The surface covered by the binder ran along one helix of a NADAR domain-containing protein from Bacteroidota and onto a loop near its C-terminus. It offered aliphatic and aromatic side chains, bordered by charged and polar groups. The binder was a 64-residue miniprotein with three helices.

Target sequence: MTTYYDINWLTERFESGDTFKYIFFWGHTNKYNEEVGKFCFSQWFESPFTVDNIVYKTAEHWMMAHKALLFGDKNIFDKIISCDKPGEAKELGRQVLGYDDLTWNEKKFEIVKLGNIHKFNQYPEFSDYLLKTENRILVEASPVDTIWGIGLSQDSKDIDNIYAWRGQNLLGFALMETRDFLKEFGHFKPLDNSIQPPWSKFPNVDSSDMFWRMGKGEDYLIEFSKYYQNLTDREKTIYKLINPQPYEWTDFYD

Starting binder sequence: GLTPEEEDELHAMLLHEFRRQYPPPAYFRLFQKVFARRKQGRLTTEELVQLIREAAEDYARRRQ

Backbone model:
């Protein structure tokens, strides 16, 4: 059973009598020169990871790059993967053409979760640290971020009172879902001898184009379909993790 | 009735007509179901028509 974590889930569990242990985190700096610590939970932590031959320098770069892809802004995507600092990536993300707030709000949680699955999968020491948090509630104690964090710093007197939280804690909950995924699925590697999905093979061709209805496009869809169908269920999951469908290819993998 | 070869040609025509009318995500989802069913044994024409009908209905539902 997959648990879908959000503030409503936490509140319902608390009101039903459950008690929780929390891990509060904020900041990406290794203040104590430790090998592993809560700093690895930050979207801004320097943890380059590679997906489909693209290097994402931080989870923030991943989030902003996939925001650009969501809205079809290839120019901003290229700038984001080229920039060094997560703050630059965030600023570029604000410039994405075609941005729609409702669409982004609908997709952003799963985008961040997917990025963290790749990040933690590629760093066994950080994956081990995340898994050792077991079932604790992970909470971004950001004094200012009310979307990804709770809008309260860790030193707040009301930090353990969920009714005093001023934010949705989406990052904490995305990390908990990442933890559950890695615990159930385990470590994974890219597939050997894979072929590209249609949108990567022909990146300048819209999914609605006549190209797909006959000739090379039709032939490729048939070839891809045979390839994909012959994957095991585990291999299909890995393939989808590495090759997420673009927005315009709605429900492709369903 | 049709020979096995004639039935295979009919199935190819039916799938081709679906590809002509529907975008790749709808075709891909249909094709995965057809492939999965064929692994369990011969796919009858009645079964294929039903899968195609369901795929068309599913596509219409998703456009809302």
């Amino acid at each position: 059973m997959t648990t879908y974590y959000d503030i409503n889930w936490l509140t319902e569990r608390f009101e039903s009598g459950d008690t929780f242990k929390y891990i509060f985190f904020w900041g990406h700096t290794n203040k104590y020169n430790e090998e592993v610590g809560k700093f690895c939970f930050s979207q801004w932590f320097e943890s380059p990871f590679t997906v489909d031959n693209i290097v994402y320098k931080t989870a923030e770069h991943w989030m902003m790059a996939h925001k650009a892809l969501l809205f079809g802004d290839k120019n901003i995507f290229d700038k984001i993967i080229s920039c060094d600092k997560p703050g630059e990536a965030k600023e570029l993300g604000r410039q994405v053409l075609g941005y729609d707030d409702l669409t982004w709000n609908e997709k952003k949680f799963e985008i961040v979760k997917l990025g963290n699955i790749h990040k933690f999968n590629q760093y066994p020491e950080f994956s081990d640290y995340l898994l050792k948090t077991e079932n604790r509630i992970l909470v971004e104690a950001s004094p200012v971020d009310t979307i990804w964090g709770i809008g309260l710093s860790q030193d707040s007197k009301d930090i353990d009172n969920i009714y005093a939280w001023r934010g949705q804690n989406l990052l904490g909950f995305a990390l908990m879902e990442t933890r559950d995924f890695l615990k159930e699925f385990g470590h994974f590697k890219p597939l050997d001898n894979s072929i590209q999905p249609p949108w990567s093979k022909f990146p300048n061709v819209d999914s609605s184009d006549m190209f797909w209805r006959m000739g090379k496009g039709e032939d490729y869809l048939i070839e891809f379909s045979k390839y994909y169908q012959n994957l095991t269920d585990r291999e299909k999951t890995i393939y989808k993790l590495i090759n997420p469908q673009p927005y315009e290819w709605t429900d492709f993998y369903d | 009735g049709l020979t096995p070869e004639e039935e295979d040609e009919l199935h190819a025509m039916l799938l081709h007509e679906f590809r002509r009318q529907y975008p790749p995500p709808a075709y891909f989802r249909l094709f995965q179901k057809v492939f999965a069913r064929r692994k369990q044994g011969r796919l009858t024409t009645e079964e294929l028509v039903q899968l195609i009908r369901e795929a068309a209905e599913d596509y219409a539902r998703r456009r809302q």

All structures and outcomes described here came from computation, and no affinity was measured. Residues numbered up to 64 belong to the binder, and those above 200 to the target. The starting design served as the first lead.

## Trial 1: Three aromatic residues

Tyr27His, Phe28Leu and Phe31Trp altered the binder's second helix. Tyr27 had rested on the target's Leu221, and Phe31 on Ile222 and Ser225, while Phe28 lay among Phe224, Ser225, Tyr228, Phe252 and Tyr253.

Predicted affinity fell, and the starting design was kept. The variant could not be placed reliably on the target. Disturbed nonpolar packing was a plausible cause, though no single replacement could be blamed.

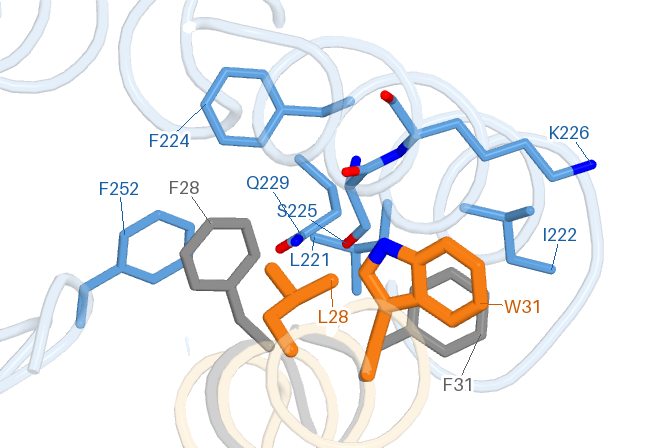
Phe28Leu and Phe31Trp are laid onto the earlier pose near Ile222, Phe224 and Phe252, with old side chains gray, new ones orange and target residues blue. These views use one predicted model apiece and draw its polar contacts as dashes; a bond that most other predictions lack is treated as absent in the text.

## Trial 2: Position 19

Arg19Ala shortened a first-helix residue that had lain against Glu218 and Ile222 and formed a salt bridge with the glutamate.

Predicted affinity rose, making this variant the current lead. Ala19 only grazed Arg213 and Glu218, but His16 now packed against Glu218 and Tyr27 reached Ile222, while Phe28 lost Tyr253. Exposed salt bridges often contribute little, and removing the long arginine may have let its neighbours settle closer.

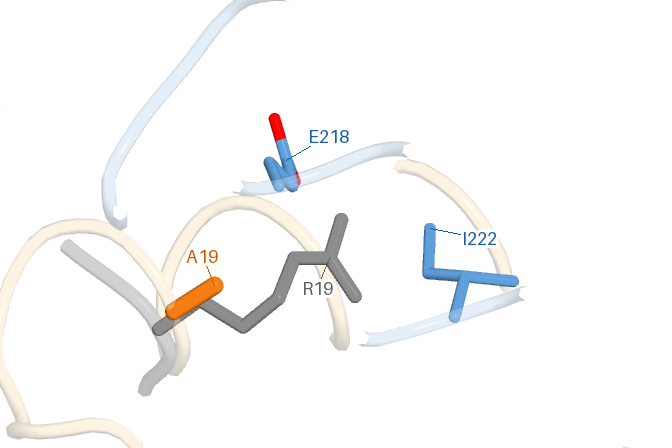
Arg19Ala is shown beside the target's Glu218 and Ile222.

## Trial 3: Positions 20, 28 and 31

Arg20Lys, Phe28Trp and Phe31Ile came together. Arg20, in the first helix, had made a backbone hydrogen bond with Arg213, and the two phenylalanines had covered the target helix between Ile222 and Tyr228.

A steep fall in predicted affinity followed, with no dependable model of the complex. The larger indole may have crowded the site of Phe28, although the other replacements could have contributed.

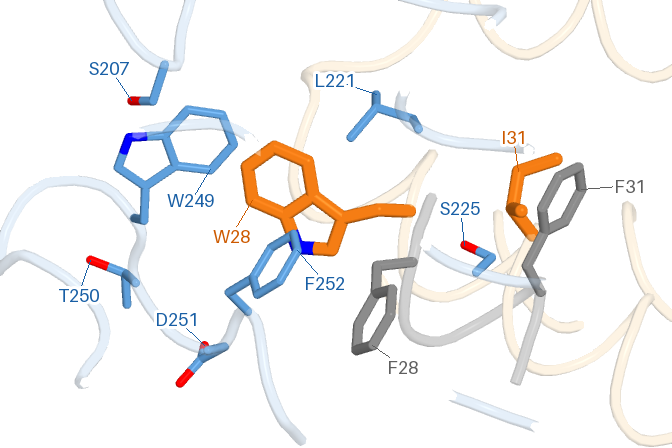
Phe28Trp and Phe31Ile appear with the target's Leu221, Ser225, Trp249 and Phe252.

## Trial 4: Positions 19, 20 and 28

Ala19Glu and Arg20Gln changed the residues facing Glu218 and Arg213, while Phe28Tyr added a hydroxyl to the ring lodged against Phe224, Tyr228 and Phe252.

Predicted affinity fell sharply, and the binding geometry became uncertain. A carboxylate near Glu218 could have been repelled, and an enclosed hydroxyl could have lacked a partner, but neither effect was isolated.

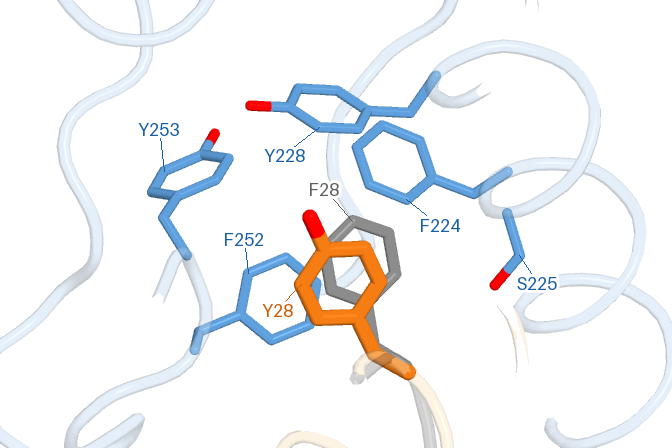
Phe28Tyr is superimposed on the earlier pose among the target's Phe224, Tyr228 and Phe252.

## Trial 5: Positions 20, 28 and 39

Arg20Gln was combined with Phe28Glu and Lys39Ser. Arg20 had bonded to Arg213, Phe28 had occupied the target's aromatic cluster, and Lys39, late in the second helix, had hydrogen-bonded to the backbone of Gln229.

The combination brought a large fall in predicted affinity and gave no trustworthy contacts. Burying a charge among aromatic rings is costly, which made Glu28 a likely contributor.

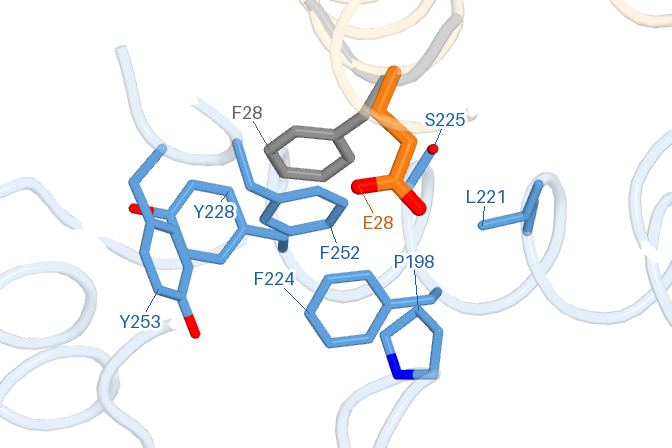
Phe28Glu is overlaid on the earlier pose beside the target's Phe224, Ser225, Tyr228 and Phe252.

## Trial 6: Positions 16, 25 and 35

The replacements were His16Arg, Pro25Phe and Phe35Asp. His16 had hydrogen-bonded to Glu218. On the second helix, Pro25 had touched Trp249 and Phe252, and Phe35 had lain across Lys226 and Gln229.

Predicted affinity dropped far below that of the current lead. With no reliable pose, the cause remained open; added bulk by the loop and loss of the broad Phe35 ring were both candidates.

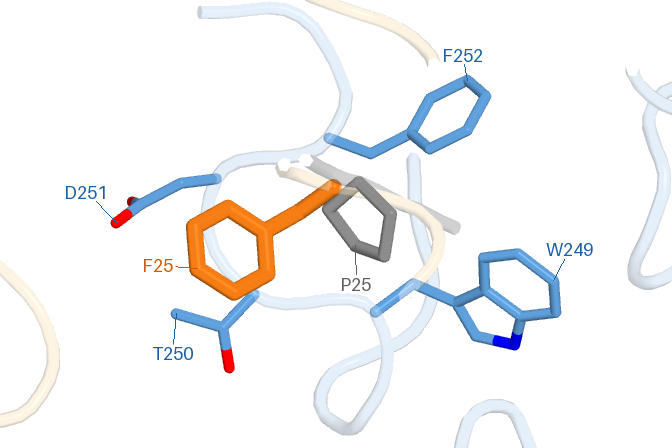
Pro25Phe is placed on the earlier pose next to the target's Trp249 to Phe252.

## Trial 7: Position 32

Gln32Leu removed an amide in the middle of the second helix. The glutamine had hydrogen-bonded to the backbone of Ser225 and leaned on Gln229.

With this one change, predicted affinity fell and the binder's placement became doubtful. A leucine side chain cannot form hydrogen bonds, so the result suggested that the polar link helped position the helix.

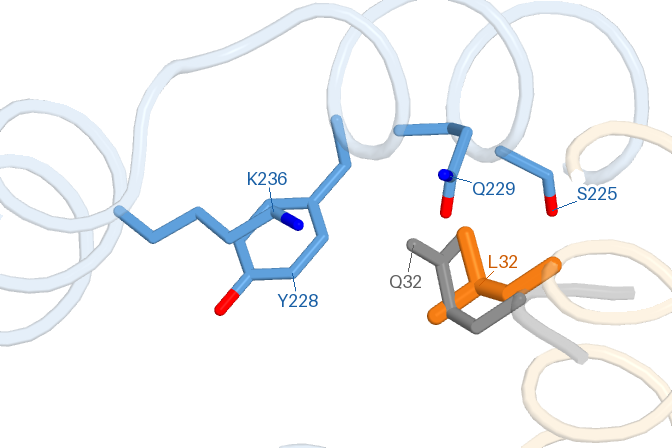
Gln32Leu is shown with the target's Ser225, Tyr228 and Gln229.

## Trial 8: Positions 16, 19 and 36

His16Lys and Ala19Asp were joined by Ala36Asn in the second helix. His16 had bonded to Glu218, Ala19 had brushed Arg213 and Glu218, and Ala36 had just reached Gln229.

The fall in predicted affinity was large, and no convincing complex emerged. As with glutamate earlier, an acid at position 19 may have been unwelcome beside Glu218, though it was never tested alone.

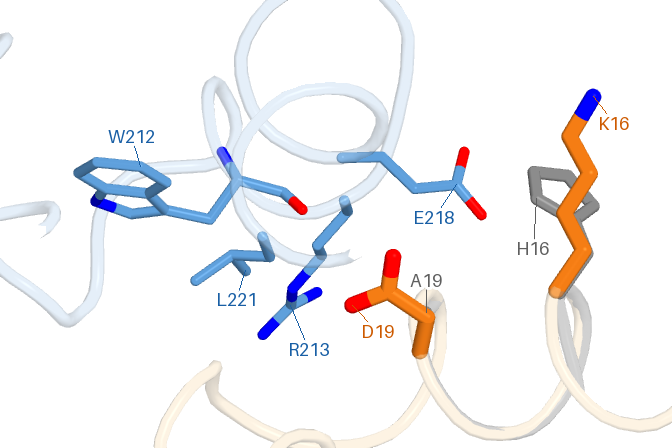
His16Lys and Ala19Asp are mapped onto the earlier pose near the target's Arg213 and Glu218.

## Trial 9: Position 27

Tyr27Phe took the hydroxyl off a ring that had rested on Leu221 and Ile222.

Predicted affinity rose, and Phe27 joined Ala19 in the current lead. The ring kept both partners; elsewhere, His16 gained contact with Met214, and Arg62 in the third helix stopped packing against Asp254. A wholly nonpolar ring probably suited the two aliphatic side chains better.

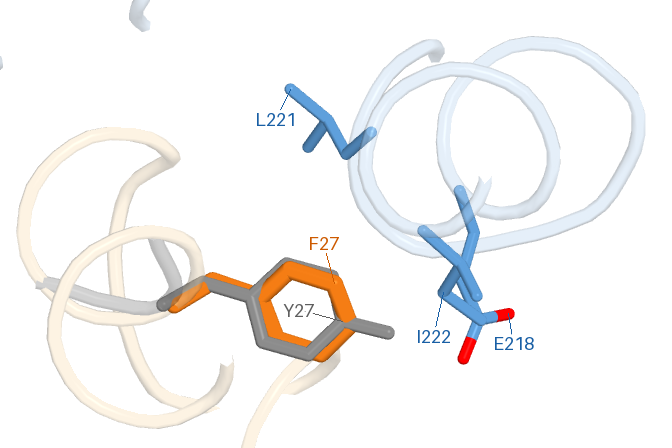
Tyr27Phe is drawn with the target's Glu218, Leu221 and Ile222.

## Trial 10: Position 25

Pro25Leu replaced a residue near the start of the second helix that had nestled against Trp249, Thr250 and Phe252.

On its own, it made predicted affinity fall steeply, leaving no credible pose. The compact proline ring may have fitted this loop in a way that branched leucine could not.

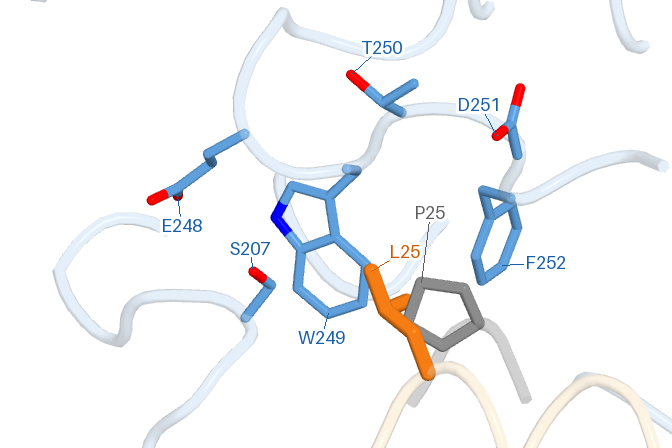
Pro25Leu appears beside the target's Trp249, Thr250 and Phe252.

## Trial 11: Positions 19, 25 and 29

Ala19Lys, Pro25Glu and Arg29Lys were made together. Ala19 had touched Glu218, Pro25 had met the target loop, and Arg29 had hydrogen-bonded to the backbone of Asp251.

Predicted affinity fell by a wide margin, and the new contacts could not be assigned. Repulsion between Glu25 and the loop's Asp251 and Asp254 was one possible explanation.

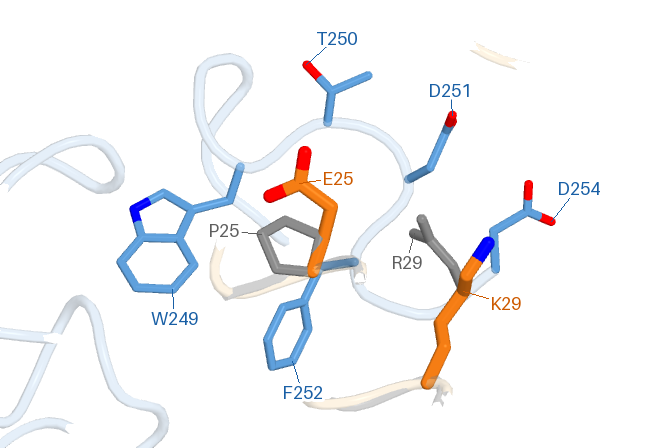
Arg29Lys and Pro25Glu are laid over the earlier pose near the target's Trp249, Asp251 and Asp254.

## Trial 12: Positions 24, 29 and 32

Pro24Phe, Arg29Tyr and Gln32Trp introduced aromatic rings along the second helix. Pro24 had been tucked among Ser207, Trp212, Leu221 and Trp249, while Arg29 and Gln32 had bonded to the target backbone.

Here predicted affinity fell heavily, without a reliable bound arrangement. Crowding at position 24 or lost hydrogen bonds could have been responsible.

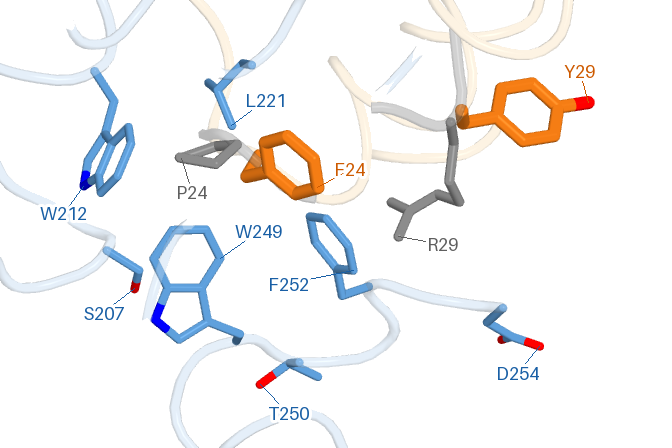
Pro24Phe and Arg29Tyr are set on the earlier pose with the target's Trp212, Trp249 and Asp254.

## Trial 13: Positions 25, 27 and 29

This trial combined Pro25Arg, Phe27Leu and Arg29His. Pro25 had touched Trp249, Thr250 and Phe252, Phe27 had covered Leu221 and Ile222, and Arg29 had bonded to Asp251.

A rise in predicted affinity carried all three into the current lead. Arg25 hydrogen-bonded to the backbones of Asp251 and Asp254, His29 bonded to that of Phe252, and Leu27 retained only Leu221. Phe35 gained Ile222, whereas Phe31 lost Ser225 and Arg62 lost its salt bridges to both aspartates. The new bonds to the acidic loop may have outweighed these losses.

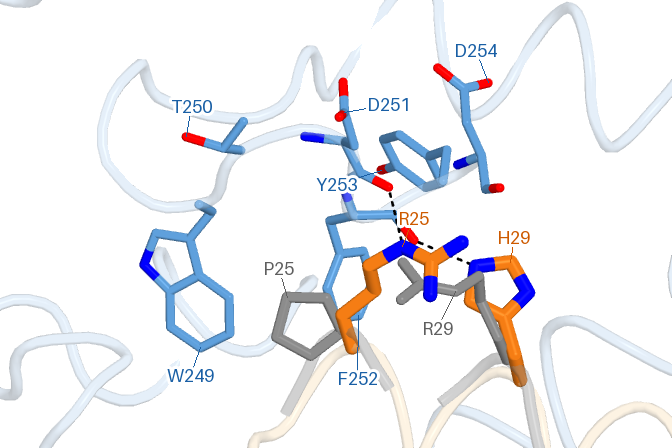
Pro25Arg and Arg29His are shown with the target's Asp251, Phe252 and Asp254.

## Trial 14: Positions 25, 27 and 31

Arg25Pro and Leu27Phe restored earlier residues, alongside Phe31Leu. Arg25 had bonded to the loop backbone, Leu27 had touched Leu221, and Phe31 had touched only Ile222.

Predicted affinity rose again, and this variant became the current lead. Pro25 met Thr250 and Phe252, Phe27 spanned Glu218, Leu221 and Ile222, and Leu31 reached Ile222 and Ser225. His29 added a bond to the backbone of Asp251, and Arg62 regained its salt bridge with that residue. Fuller coverage of the target helix plausibly helped, but the replacements could not be credited separately.

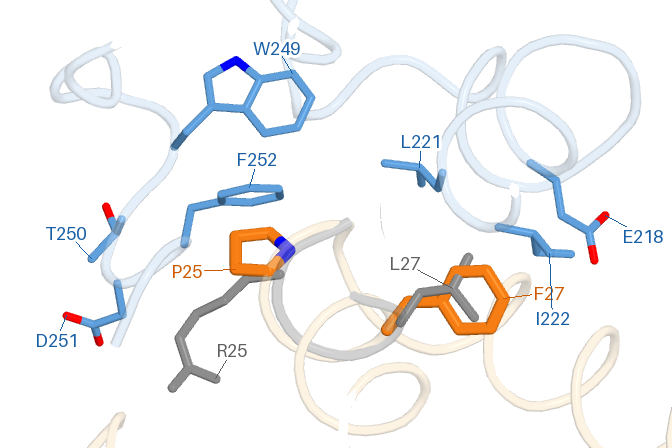
Arg25Pro and Leu27Phe appear with the target's Leu221, Ile222, Thr250 and Phe252.

## Trial 15: Position 21

Gln21Arg added a charge to the first helix, where the glutamine had scarcely reached Arg213.

Predicted affinity was essentially unchanged, so the current lead stood. Arg21 made the same marginal contact, suggesting that this position lay too near the edge to matter much.

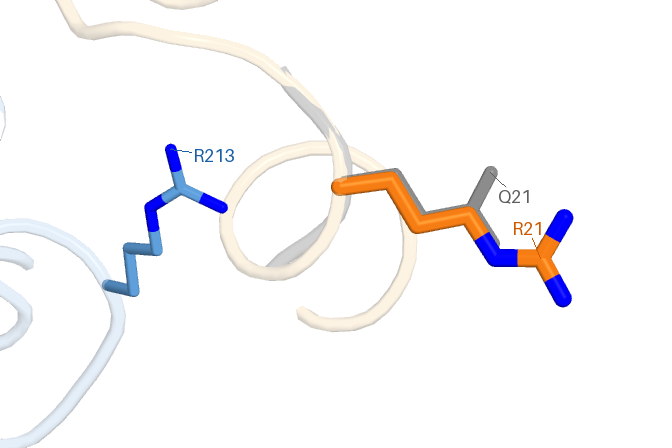
Gln21Arg is drawn beside the target's Arg213.

## What the predictions favored

The best design carried Arg19Ala, Tyr27Phe, Arg29His and Phe31Leu. Its interface was modelled with confidence, and its predicted affinity was far above that of the start.

Final binder sequence: GLTPEEEDELHAMLLHEFARQYPPPAFFHLLQKVFARRKQGRLTTEELVQLIREAAEDYARRRQ

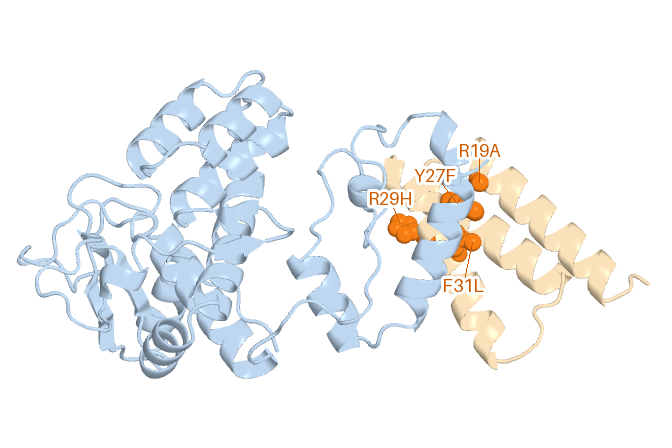
The whole final complex shows the target in pale blue, the binder in pale orange and the side chains that differ from the start as orange spheres.

The predictions favored a nonpolar face on the binder's second helix: compact Pro24 by Trp212 and Trp249, Phe27 over Leu221 and Ile222, Phe28 in the aromatic cluster, and Leu31 and Phe35 farther along the target helix. Hydrogen-bonding residues flanked this face, with His16 at Glu218, Arg20 at Arg213, and His29, Gln32 and Lys39 engaging the target backbone. Single replacements gave the clearest support, favoring alanine over arginine at 19, phenylalanine over tyrosine at 27, and the avoidance of leucine at 25 and 32. Position 25 held proline in the best design but accepted arginine in one combination.

More tentatively, since these changes came only in groups, the predictions favored leaving Phe28 intact, keeping bulky rings out of position 24, and keeping acidic side chains away from Glu218 and the target's acidic loop.